The starting design is a 117-residue nanobody (VHH), modelled against a DUF86 domain-containing protein from Bacillota. Every structure and binding effect described here is computed, and none has been measured in an experiment.

Starting design: QVQLQESGGGLVQPGGSLRLSCAASGSDEDQTFGGWYRQAPGKQRELVAAILTDDRIAYADSVKGRFTISRDNAKNTVYLQMNSLKPEDTAVYYCTALDEEEFSMYWGQGTQVTVSS

Target: MKKYYEVIEKILQLLETIEEGFGYIKEQLEKLHYEEGLVVLKDAMEAIGSIESALHPIKAKLPENNLDVLTLTIKRNMDNAINSYEQGKEVYLVEQIEKETLPSFLTWKEELERALKPYVFS

Predicted complex (target, then binder):
Amino acid sequence: MKKYYEVIEKILQLLETIEEGFGYIKEQLEKLHYEEGLVVLKDAMEAIGSIESALHPIKAKLPENNLDVLTLTIKRNMDNAINSYEQGKEVYLVEQIEKETLPSFLTWKEELERALKPYVFS
Amino acid sequence: QVQLQESGGGLVQPGGSLRLSCAASGSDEDQTFGGWYRQAPGKQRELVAAILTDDRIAYADSVKGRFTISRDNAKNTVYLQMNSLKPEDTAVYYCTALDEEEFSMYWGQGTQVTVSS
Repeated sequence: MKKYYEVIEKILQLLETIEEGFGYIKEQLEKLHYEEGLVVLKDAMEAIGSIESALHPIKAKLPENNLDVLTLTIKRNMDNAINSYEQGKEVYLVEQIEKETLPSFLTWKEELERALKPYVFS
Repeated sequence: QVQLQESGGGLVQPGGSLRLSCAASGSDEDQTFGGWYRQAPGKQRELVAAILTDDRIAYADSVKGRFTISRDNAKNTVYLQMNSLKPEDTAVYYCTALDEEEFSMYWGQGTQVTVSS
């Protein structure tokens, strides 16, 4: 686990950056600045994918967790938000982000932090 | 099934005011007002004023301070008060309703607003 120390710390830092990104997304959507919000949402999708890839070498060494299910939930919810915009249903976006997308990210973040943090502070 | 009827459009001089109405008729309590859209010739349809699904009100930058949404729940009607109208506000204005259970939108037929001297 010591050889993964830097990767784990970068993952934990990126989780905070993604959460700050959701704050920006909410602010832009509340102003009807949908393009600005969706650029950051797509960046968050890429970052989550990068975290998933970086986790792959160490997944078997993690304590029992629900990350596979939670990752699918986030991906579905982000796809739903993008589809709402593309279908001209952007009035739904603020509520989708606040009640569906962001909560699923926070649940995934919490589970990932629970699984990873013991290996950073030992 | 919800039916939406816009009214109150017309011709007005720059600086004038109009009040659009969106009357909803139909049977479904799961439906709520979505927003006012407009479409000018040769341009994409845009959302200009909305009641978000948690009842917050939002306006596009181009109309903020000039347009105001209000609601009369007893009449199942939403209004768009448009003040300080500019030629750039010329468009067909549509109201929308949301069915959150089916994740669908209903559109009115539109009402023409023309701002011209």

Residues are numbered sequentially along each chain, not by an antibody scheme. The binder sits across two target loops and the adjoining helices. In its framework, L47 rests against target L32, Y34 and V91, Y37 meets target E90, and D61 hydrogen-bonds to target H33. CDR2 faces the acidic target residues E30, E95 and E98, while CDR3 covers target K89, V91 and Y92. Each variant is made from the best design so far, initially this one, and compared with it.

## Variant 1

What happens when CDR3 takes the mutation M105D?

Prediction: The variant is predicted to bind far more weakly and is dropped. Binder M105 lies against target K89 and V91, and with aspartate there is no reliable docked structure. A short, charged side chain probably cannot replace methionine's nonpolar contact with valine and the lysine stem.

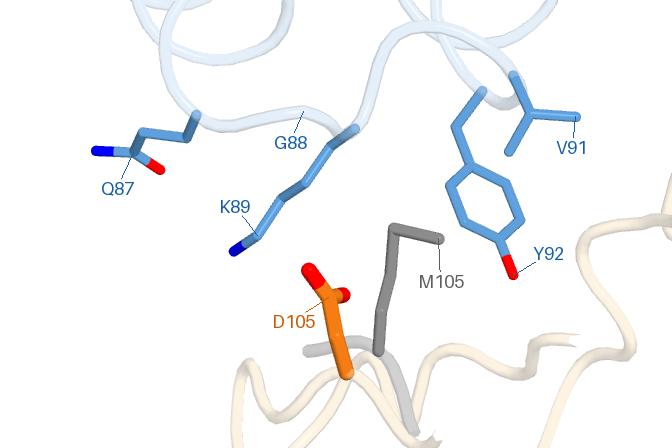
M105D is shown with the old side chain in gray, the new one in orange, and target residues including K89, V91 and Y92 in blue. These views use one predicted model apiece and draw its polar contacts as dashes; the discussion ignores those that don't recur across predictions.

## Variant 2

How does M105Q fare at the same position?

Prediction: It is expected to be strongly deleterious, so methionine stays. Glutamine is uncharged and similar in length, yet the binder again cannot be placed with confidence. This suggests that the patch at target K89 and V91 calls for hydrophobic character as well as reach.

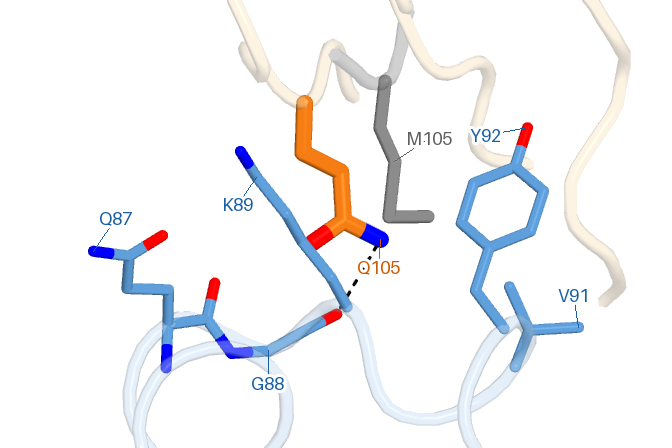
M105Q appears beside target K89, V91 and Y92.

## Variant 3

What follows from combining G34I in CDR1 with T53Y and Y59W in CDR2?

Prediction: The combination greatly underperforms in silico and is discarded. Binder T53 originally hydrogen-bonds to target E95, while G34 only grazes target V91 and Y59 grazes target K31 and L32. All three replacements add bulk, so crowding is plausible, but the uncertain structure cannot show which one matters.

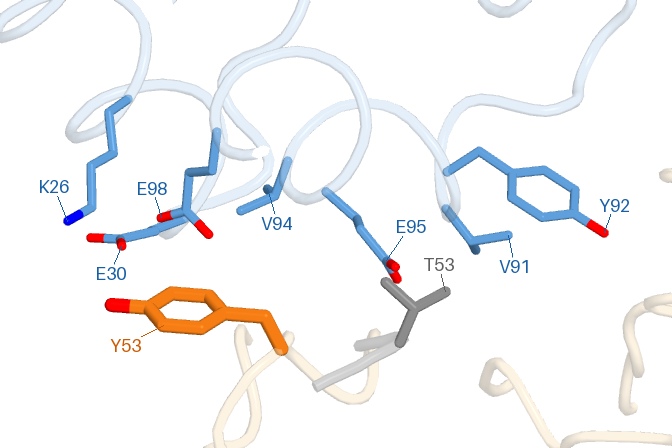
T53Y is laid onto the earlier design's pose, near target E30, V94, E95 and E98.

## Variant 4

What is the effect of T53S and R56K in CDR2 with E100Y and F103R in CDR3?

Prediction: This variant is predicted to bind more tightly, and all four mutations carry forward. Binder E100 sat close to the like-charged target E95, whereas Y100 rests against that residue and target Y92. Binder R103 keeps phenylalanine's contacts with target Y92 and Q96 and its backbone hydrogen bond to K89, adding salt bridges to target E95 and E100.

In CDR2, S53 touches target E95 without the former hydrogen bond, and K56 keeps the salt bridge to target E30 but not E98. A better charge match between CDR3 and the acidic helix may explain the gain, though no mutation is isolated.

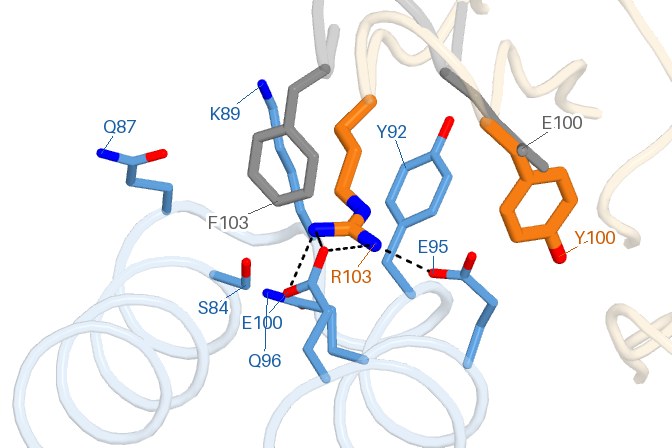
F103R and E100Y are shown with target K89, Y92, E95, Q96 and E100.

## Variant 5

How does the design respond to I57P in CDR2?

Prediction: Computed binding is far weaker, and the variant is set aside. Binder I57 has no consistent contact with the target, so contacts do not explain why the docking becomes unreliable. Proline restricts the backbone and may disturb CDR2 in this particular sequence background.

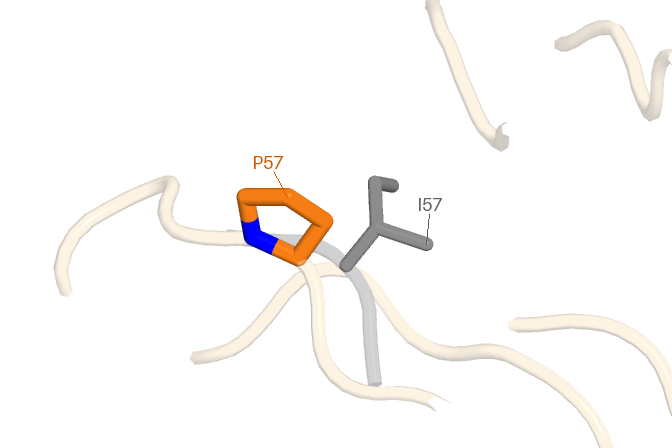
I57P is shown with no target residue close enough to draw.

## Variant 6

What do A50E in CDR2 and D99F, R103N and S104T in CDR3 do together?

Prediction: They are predicted to be strongly deleterious, and none is kept. Beforehand, binder A50 just reaches target L32, D99 and S104 make backbone hydrogen bonds to target Y92, and R103 pairs with target E95 and E100. No dependable complex emerges afterward. Losing a positive charge or placing an acid beside leucine could each contribute.

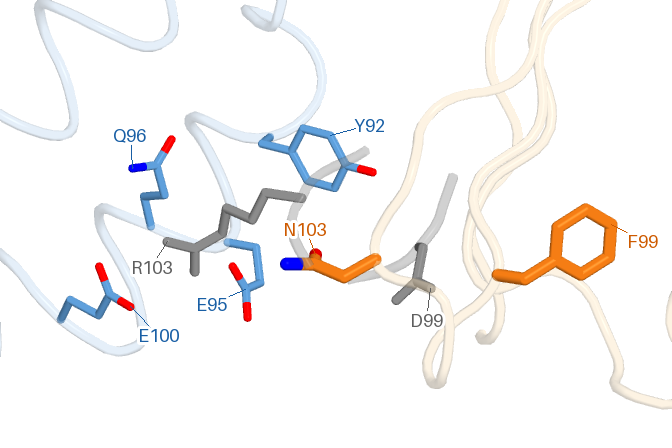
R103N and D99F are overlaid on the earlier pose, with target Y92, E95, Q96 and E100.

## Variant 7

Where does Y100L in CDR3 leave the design?

Prediction: It underperforms in silico by a wide margin, so tyrosine stays. Binder Y100 lies against target Y92 and E95, while the leucine variant has no well-defined placement. Leucine lacks both the flat ring and the hydroxyl, which may together suit this partly aromatic, partly polar surface.

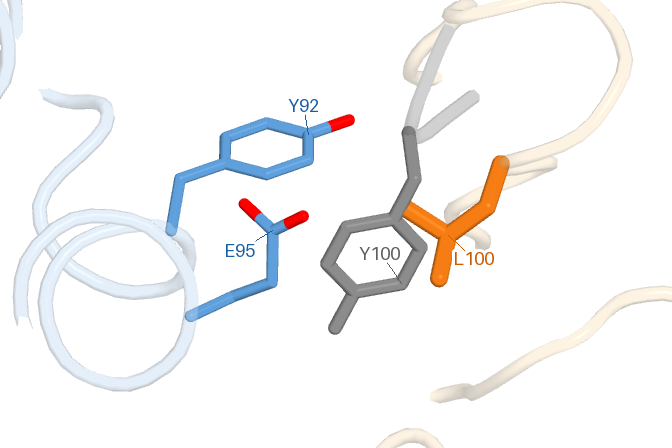
Y100L is superimposed on the earlier pose beside target Y92 and E95.

## Variant 8

How do the CDR3 mutations D99S, Y100R and M105K compare with the best design so far?

Prediction: Much weaker binding is expected, and the set is dropped. The original binder residues all engage the target stretch from K89 to E95, and their replacements cannot be located reliably. Positive charge might seem suited to an acidic target, but binder K105 would face target K89 and V91, plausibly trading nonpolar contact for repulsion.

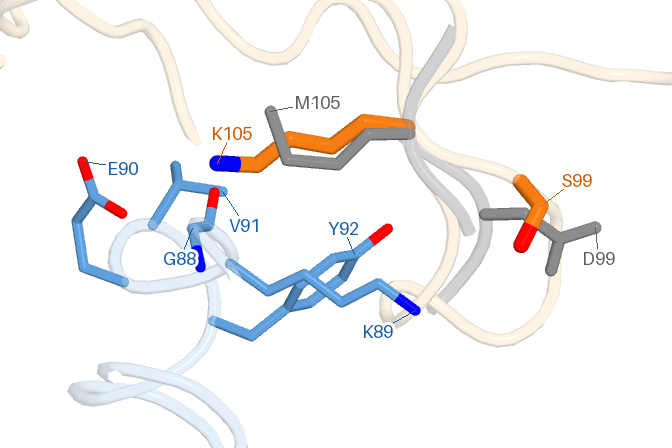
M105K and D99S are laid onto the earlier pose near target K89, E90, V91 and Y92.

## Variant 9

What results from G34M in CDR1 with S104P and M105E in CDR3?

Prediction: The trio is predicted to be highly deleterious and is not retained. Its docking is uncertain. Proline could disrupt the backbone hydrogen bond from binder position 104 to target Y92, and glutamate brings charge to methionine's place beside target V91. The latter fits the single mutations at position 105, although the three effects cannot be separated.

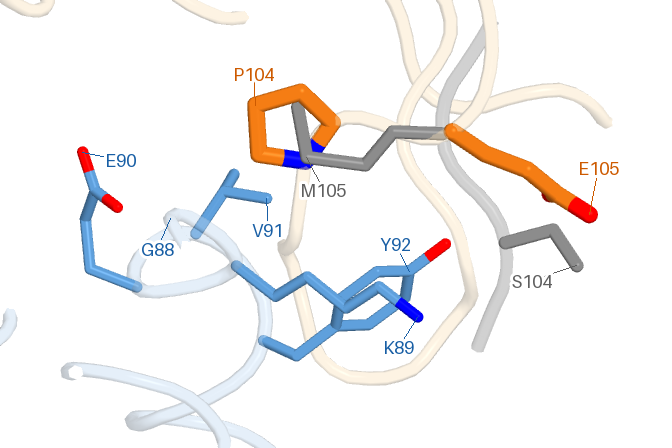
M105E and S104P are overlaid on the earlier pose by target K89, V91 and Y92.

## Variant 10

What happens with D28I in CDR1, L52T and A58Y in CDR2, and Y100F in CDR3?

Prediction: This variant falls far behind in silico and is discarded. Binder D28 has no steady partner, but L52 touches target E30, A58 touches target L32, and Y100 meets target Y92 and E95. Reshaping three contact points at once may spoil the fit, though there is no trustworthy structure to identify a cause.

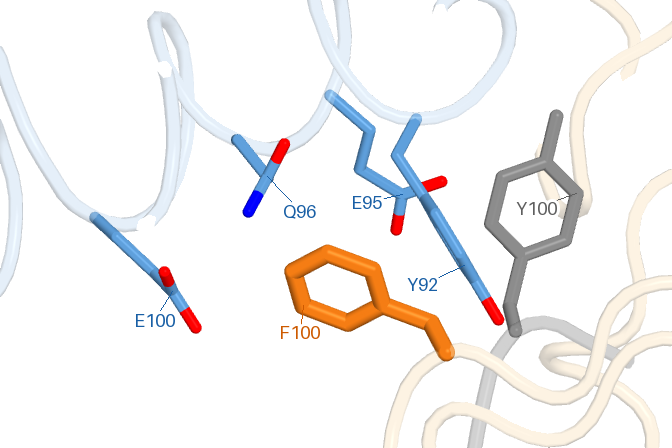
Y100F is shown with target Y92, E95, Q96 and E100.

## Variant 11

What does Y59W in CDR2 do on its own?

Prediction: It is predicted to bind far more weakly, so Y59 remains. Tryptophan, like tyrosine, only brushes target K31 and L32. Elsewhere, binder L52 loses contact with target E30, and binder D54 is no longer close to that acid. These changes hint at a shift in CDR2 but do not account for so large a decline.

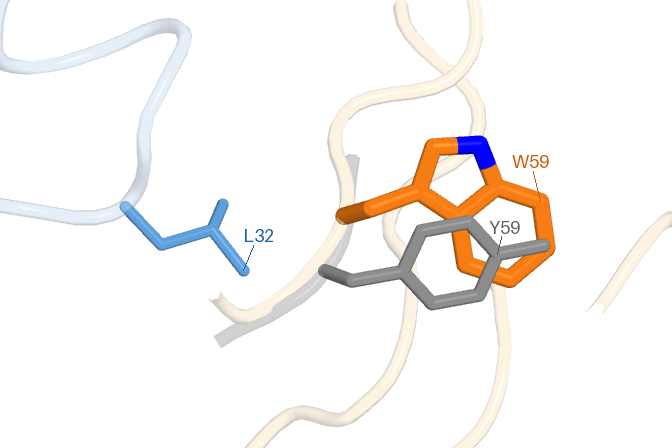
Y59W appears next to target L32.

## Variant 12

How does the CDR3 combination L98M, D99M and S104V perform?

Prediction: It underperforms severely in silico and is dropped. Binder L98 sits against target V91 and Y92, while D99 and S104 make backbone hydrogen bonds to that tyrosine. The variant gives no convincing complex. Backbone bonds depend on loop shape, which these hydrophobic side chains might alter.

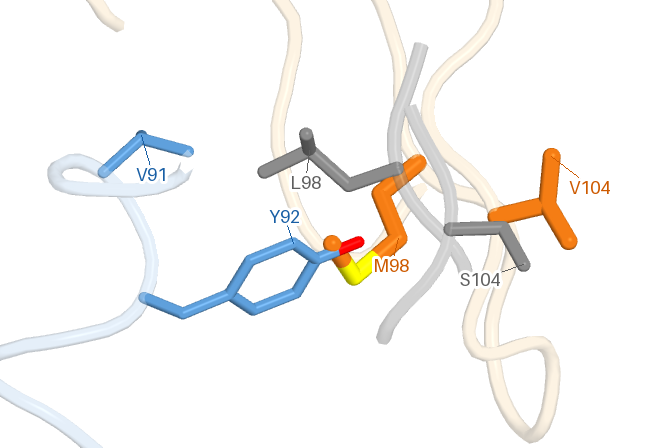
L98M and S104V are placed on the earlier pose beside target V91 and Y92.

## Variant 13

What is the consequence of L52S in CDR2?

Prediction: A large loss of binding is predicted, and leucine is kept. Binder L52 leans on target E30, and with serine the binder's placement becomes unreliable. The position probably benefits from a sizeable nonpolar side chain, since even glutamate offers a hydrocarbon stem to rest against.

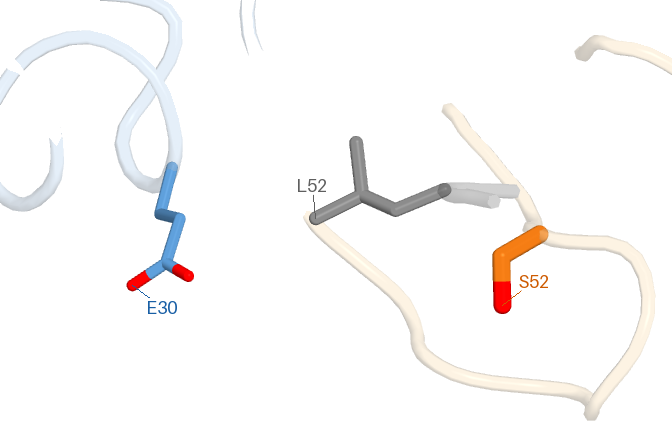
L52S is laid onto the earlier pose next to target E30.

## Variant 14

What comes of joining I57P in CDR2 with L98G and S104D in CDR3?

Prediction: The variant outperforms the best design so far in silico and replaces it. Binder P57 has no steady target contact, G98 keeps only a trace of leucine's contact with target Y92, and D104 preserves the backbone hydrogen bond to that residue. The gains lie elsewhere: binder F33 reaches target V91, Y37 hydrogen-bonds to target E90, and S53 exchanges packing for a hydrogen bond with target E95. Target E30 loses both its contact with binder L52 and its like-charged neighbor, binder D54.

Removing leucine's bulk may let the binder settle differently, but no single mutation can be credited. I57P was strongly deleterious alone in silico, so its effect appears to depend on context.

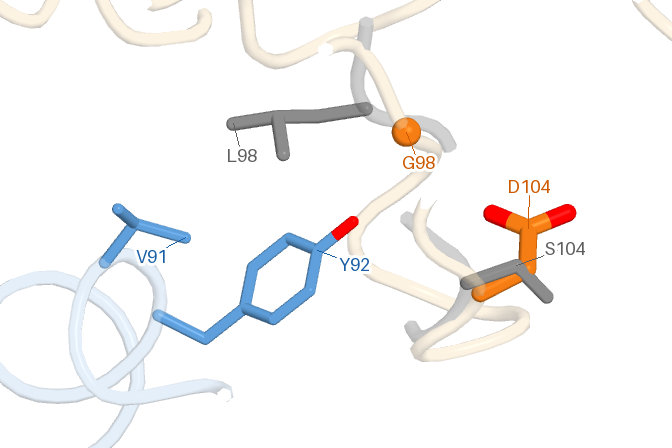
L98G and S104D are shown with target V91 and Y92.

## Variant 15

How do F33I in CDR1 and G98A and R103T in CDR3 affect the design?

Prediction: They are predicted to be deleterious and are not kept. Binder I33 adds target E95 to its contacts with V91 and Y92, and A98 rests against target Y92. However, binder T103 keeps only the backbone hydrogen bond to target K89, giving up contact with Y92 and Q96 and the salt bridge to target E100. Binder Y100 also loses its hydrogen bond to that glutamate. These losses seem to outweigh the added packing.

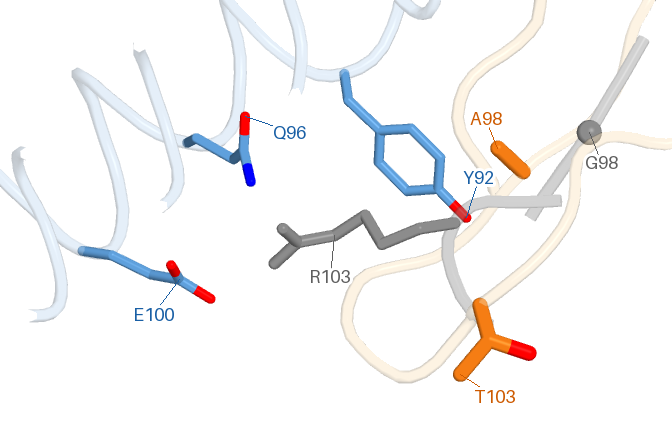
R103T and G98A appear with target Y92, Q96 and E100.

## Variant 16

What changes with A58R in CDR2?

Prediction: The mutation is predicted to be beneficial and carries forward. Alanine touched target L32, whereas arginine lies along target E30 and V94 and forms a salt bridge with E30. Binder K56 also pairs with that glutamate, and L52 gains contact with target Y92. Arginine's reach and charge apparently compensate for losses in CDR3, where D99 and R103 give up backbone hydrogen bonds and R103 leaves target Y92.

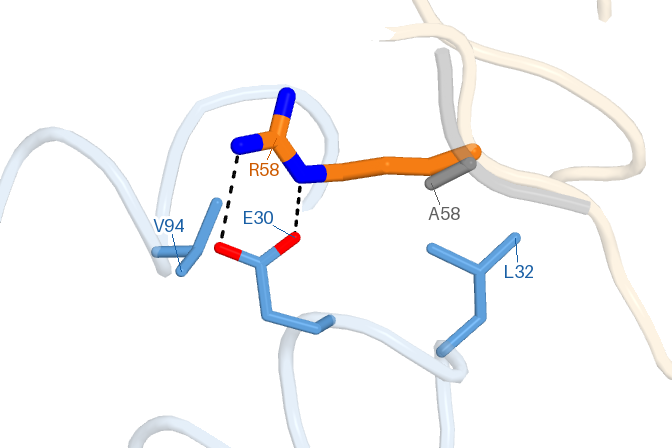
A58R is shown among target E30, L32 and V94.

## Variant 17

What is the outcome of F33I and G34M in CDR1 with L52T in CDR2?

Prediction: Modelled binding is weaker, and the variant is set aside. Binder I33 again adds contact with target E95, while M34, like glycine, hardly reaches target V91. Binder T52 keeps target E95 but loses Y92, and Y37 swaps packing against target E90 for a hydrogen bond to its backbone. A cost from shrinking position 52 would agree with L52S, although it is not isolated here.

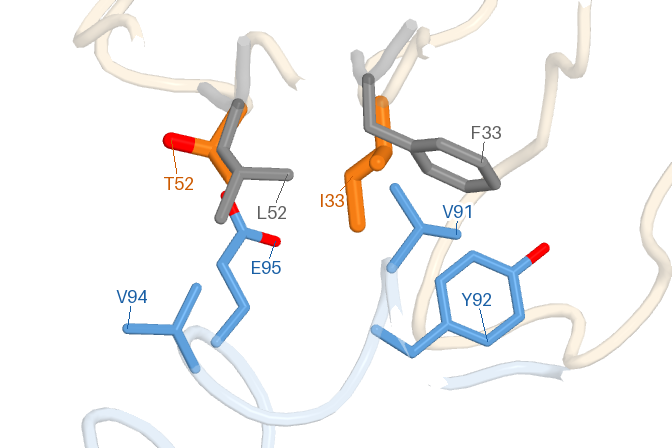
F33I and L52T are shown near target V91, Y92, V94 and E95.

## Variant 18

How does Y100K in CDR3 fare?

Prediction: It underperforms in silico, so tyrosine is retained. Binder Y100 spans target Y92, E95, Q96 and K99 and hydrogen-bonds to target E100. Lysine makes no lasting contact despite the nearby acids. Binder R103 gains packing and D104 pairs with target K89, but these apparently cannot replace the broad contact of the ring.

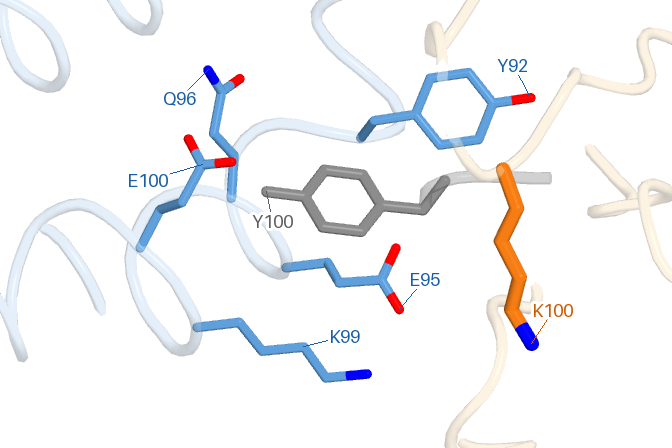
Y100K appears with target Y92, E95, Q96, K99 and E100.

## Variant 19

What happens when S53D and Y59E in CDR2 accompany T96P in CDR3?

Prediction: The variant is predicted to bind far more weakly and is discarded. Binder D53 replaces a hydrogen bond to target E95 with a close approach of like charges, although it gains a salt bridge to target K99. Binder P96 loses threonine's contact with target V91, E59 stays peripheral, and R58 parts from target V94. Repulsion and lost packing probably both contribute.

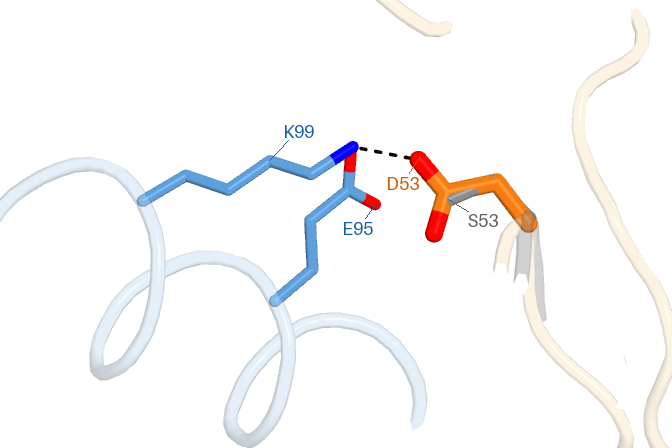
S53D is shown with target E95 and K99.

## The resulting design

The best design overall is variant 16, which far outperforms the start in silico and has a confidently modelled interface. It carries T53S, R56K, I57P, A58R, L98G, E100Y, F103R and S104D.

Final sequence: QVQLQESGGGLVQPGGSLRLSCAASGSDEDQTFGGWYRQAPGKQRELVAAILSDDKPRYADSVKGRFTISRDNAKNTVYLQMNSLKPEDTAVYYCTAGDYEERDMYWGQGTQVTVSS

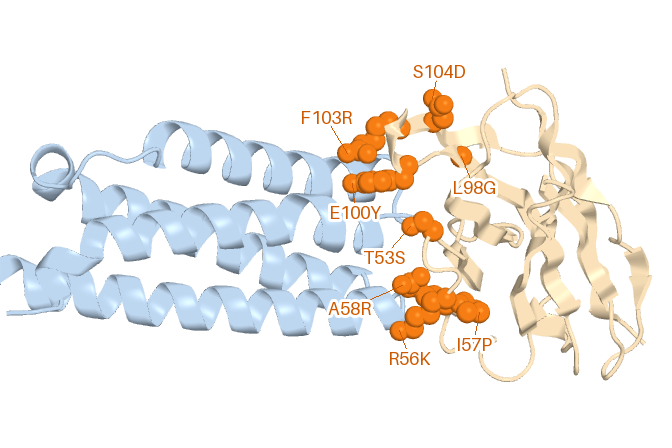
The whole final complex shows the target in pale blue and the binder in pale orange, with side chains that differ from the start as orange spheres.

The predictions favor a binder that covers the target's nonpolar patch and meets its flanking acids with well-placed positive charges. Hydrophobic binder residues F33, L47, L52 and M105 together cover target L32, Y34, V91 and Y92. Long basic side chains at binder positions 56 and 58 pair with target E30, while binder R103 pairs with target E100 and binder E101 with target K99. Binder position 100 favors tyrosine, with its ring and hydroxyl, and position 53 suits a small, neutral hydrogen-bond partner for target E95. Framework Y37 and D61 hydrogen-bond to the target's G88 backbone and H33, respectively, though neither is varied.

Single mutations give the clearest support for binder L52, R58, Y59, Y100 and M105. The predictions argue against polar or charged replacements at 105, small polar residues at 52, tryptophan at 59, and leucine or lysine at 100. Less directly, they disfavor an acid facing target E95 and the loss of arginine at 103, and they support proline at 57 only in the company of L98G and S104D.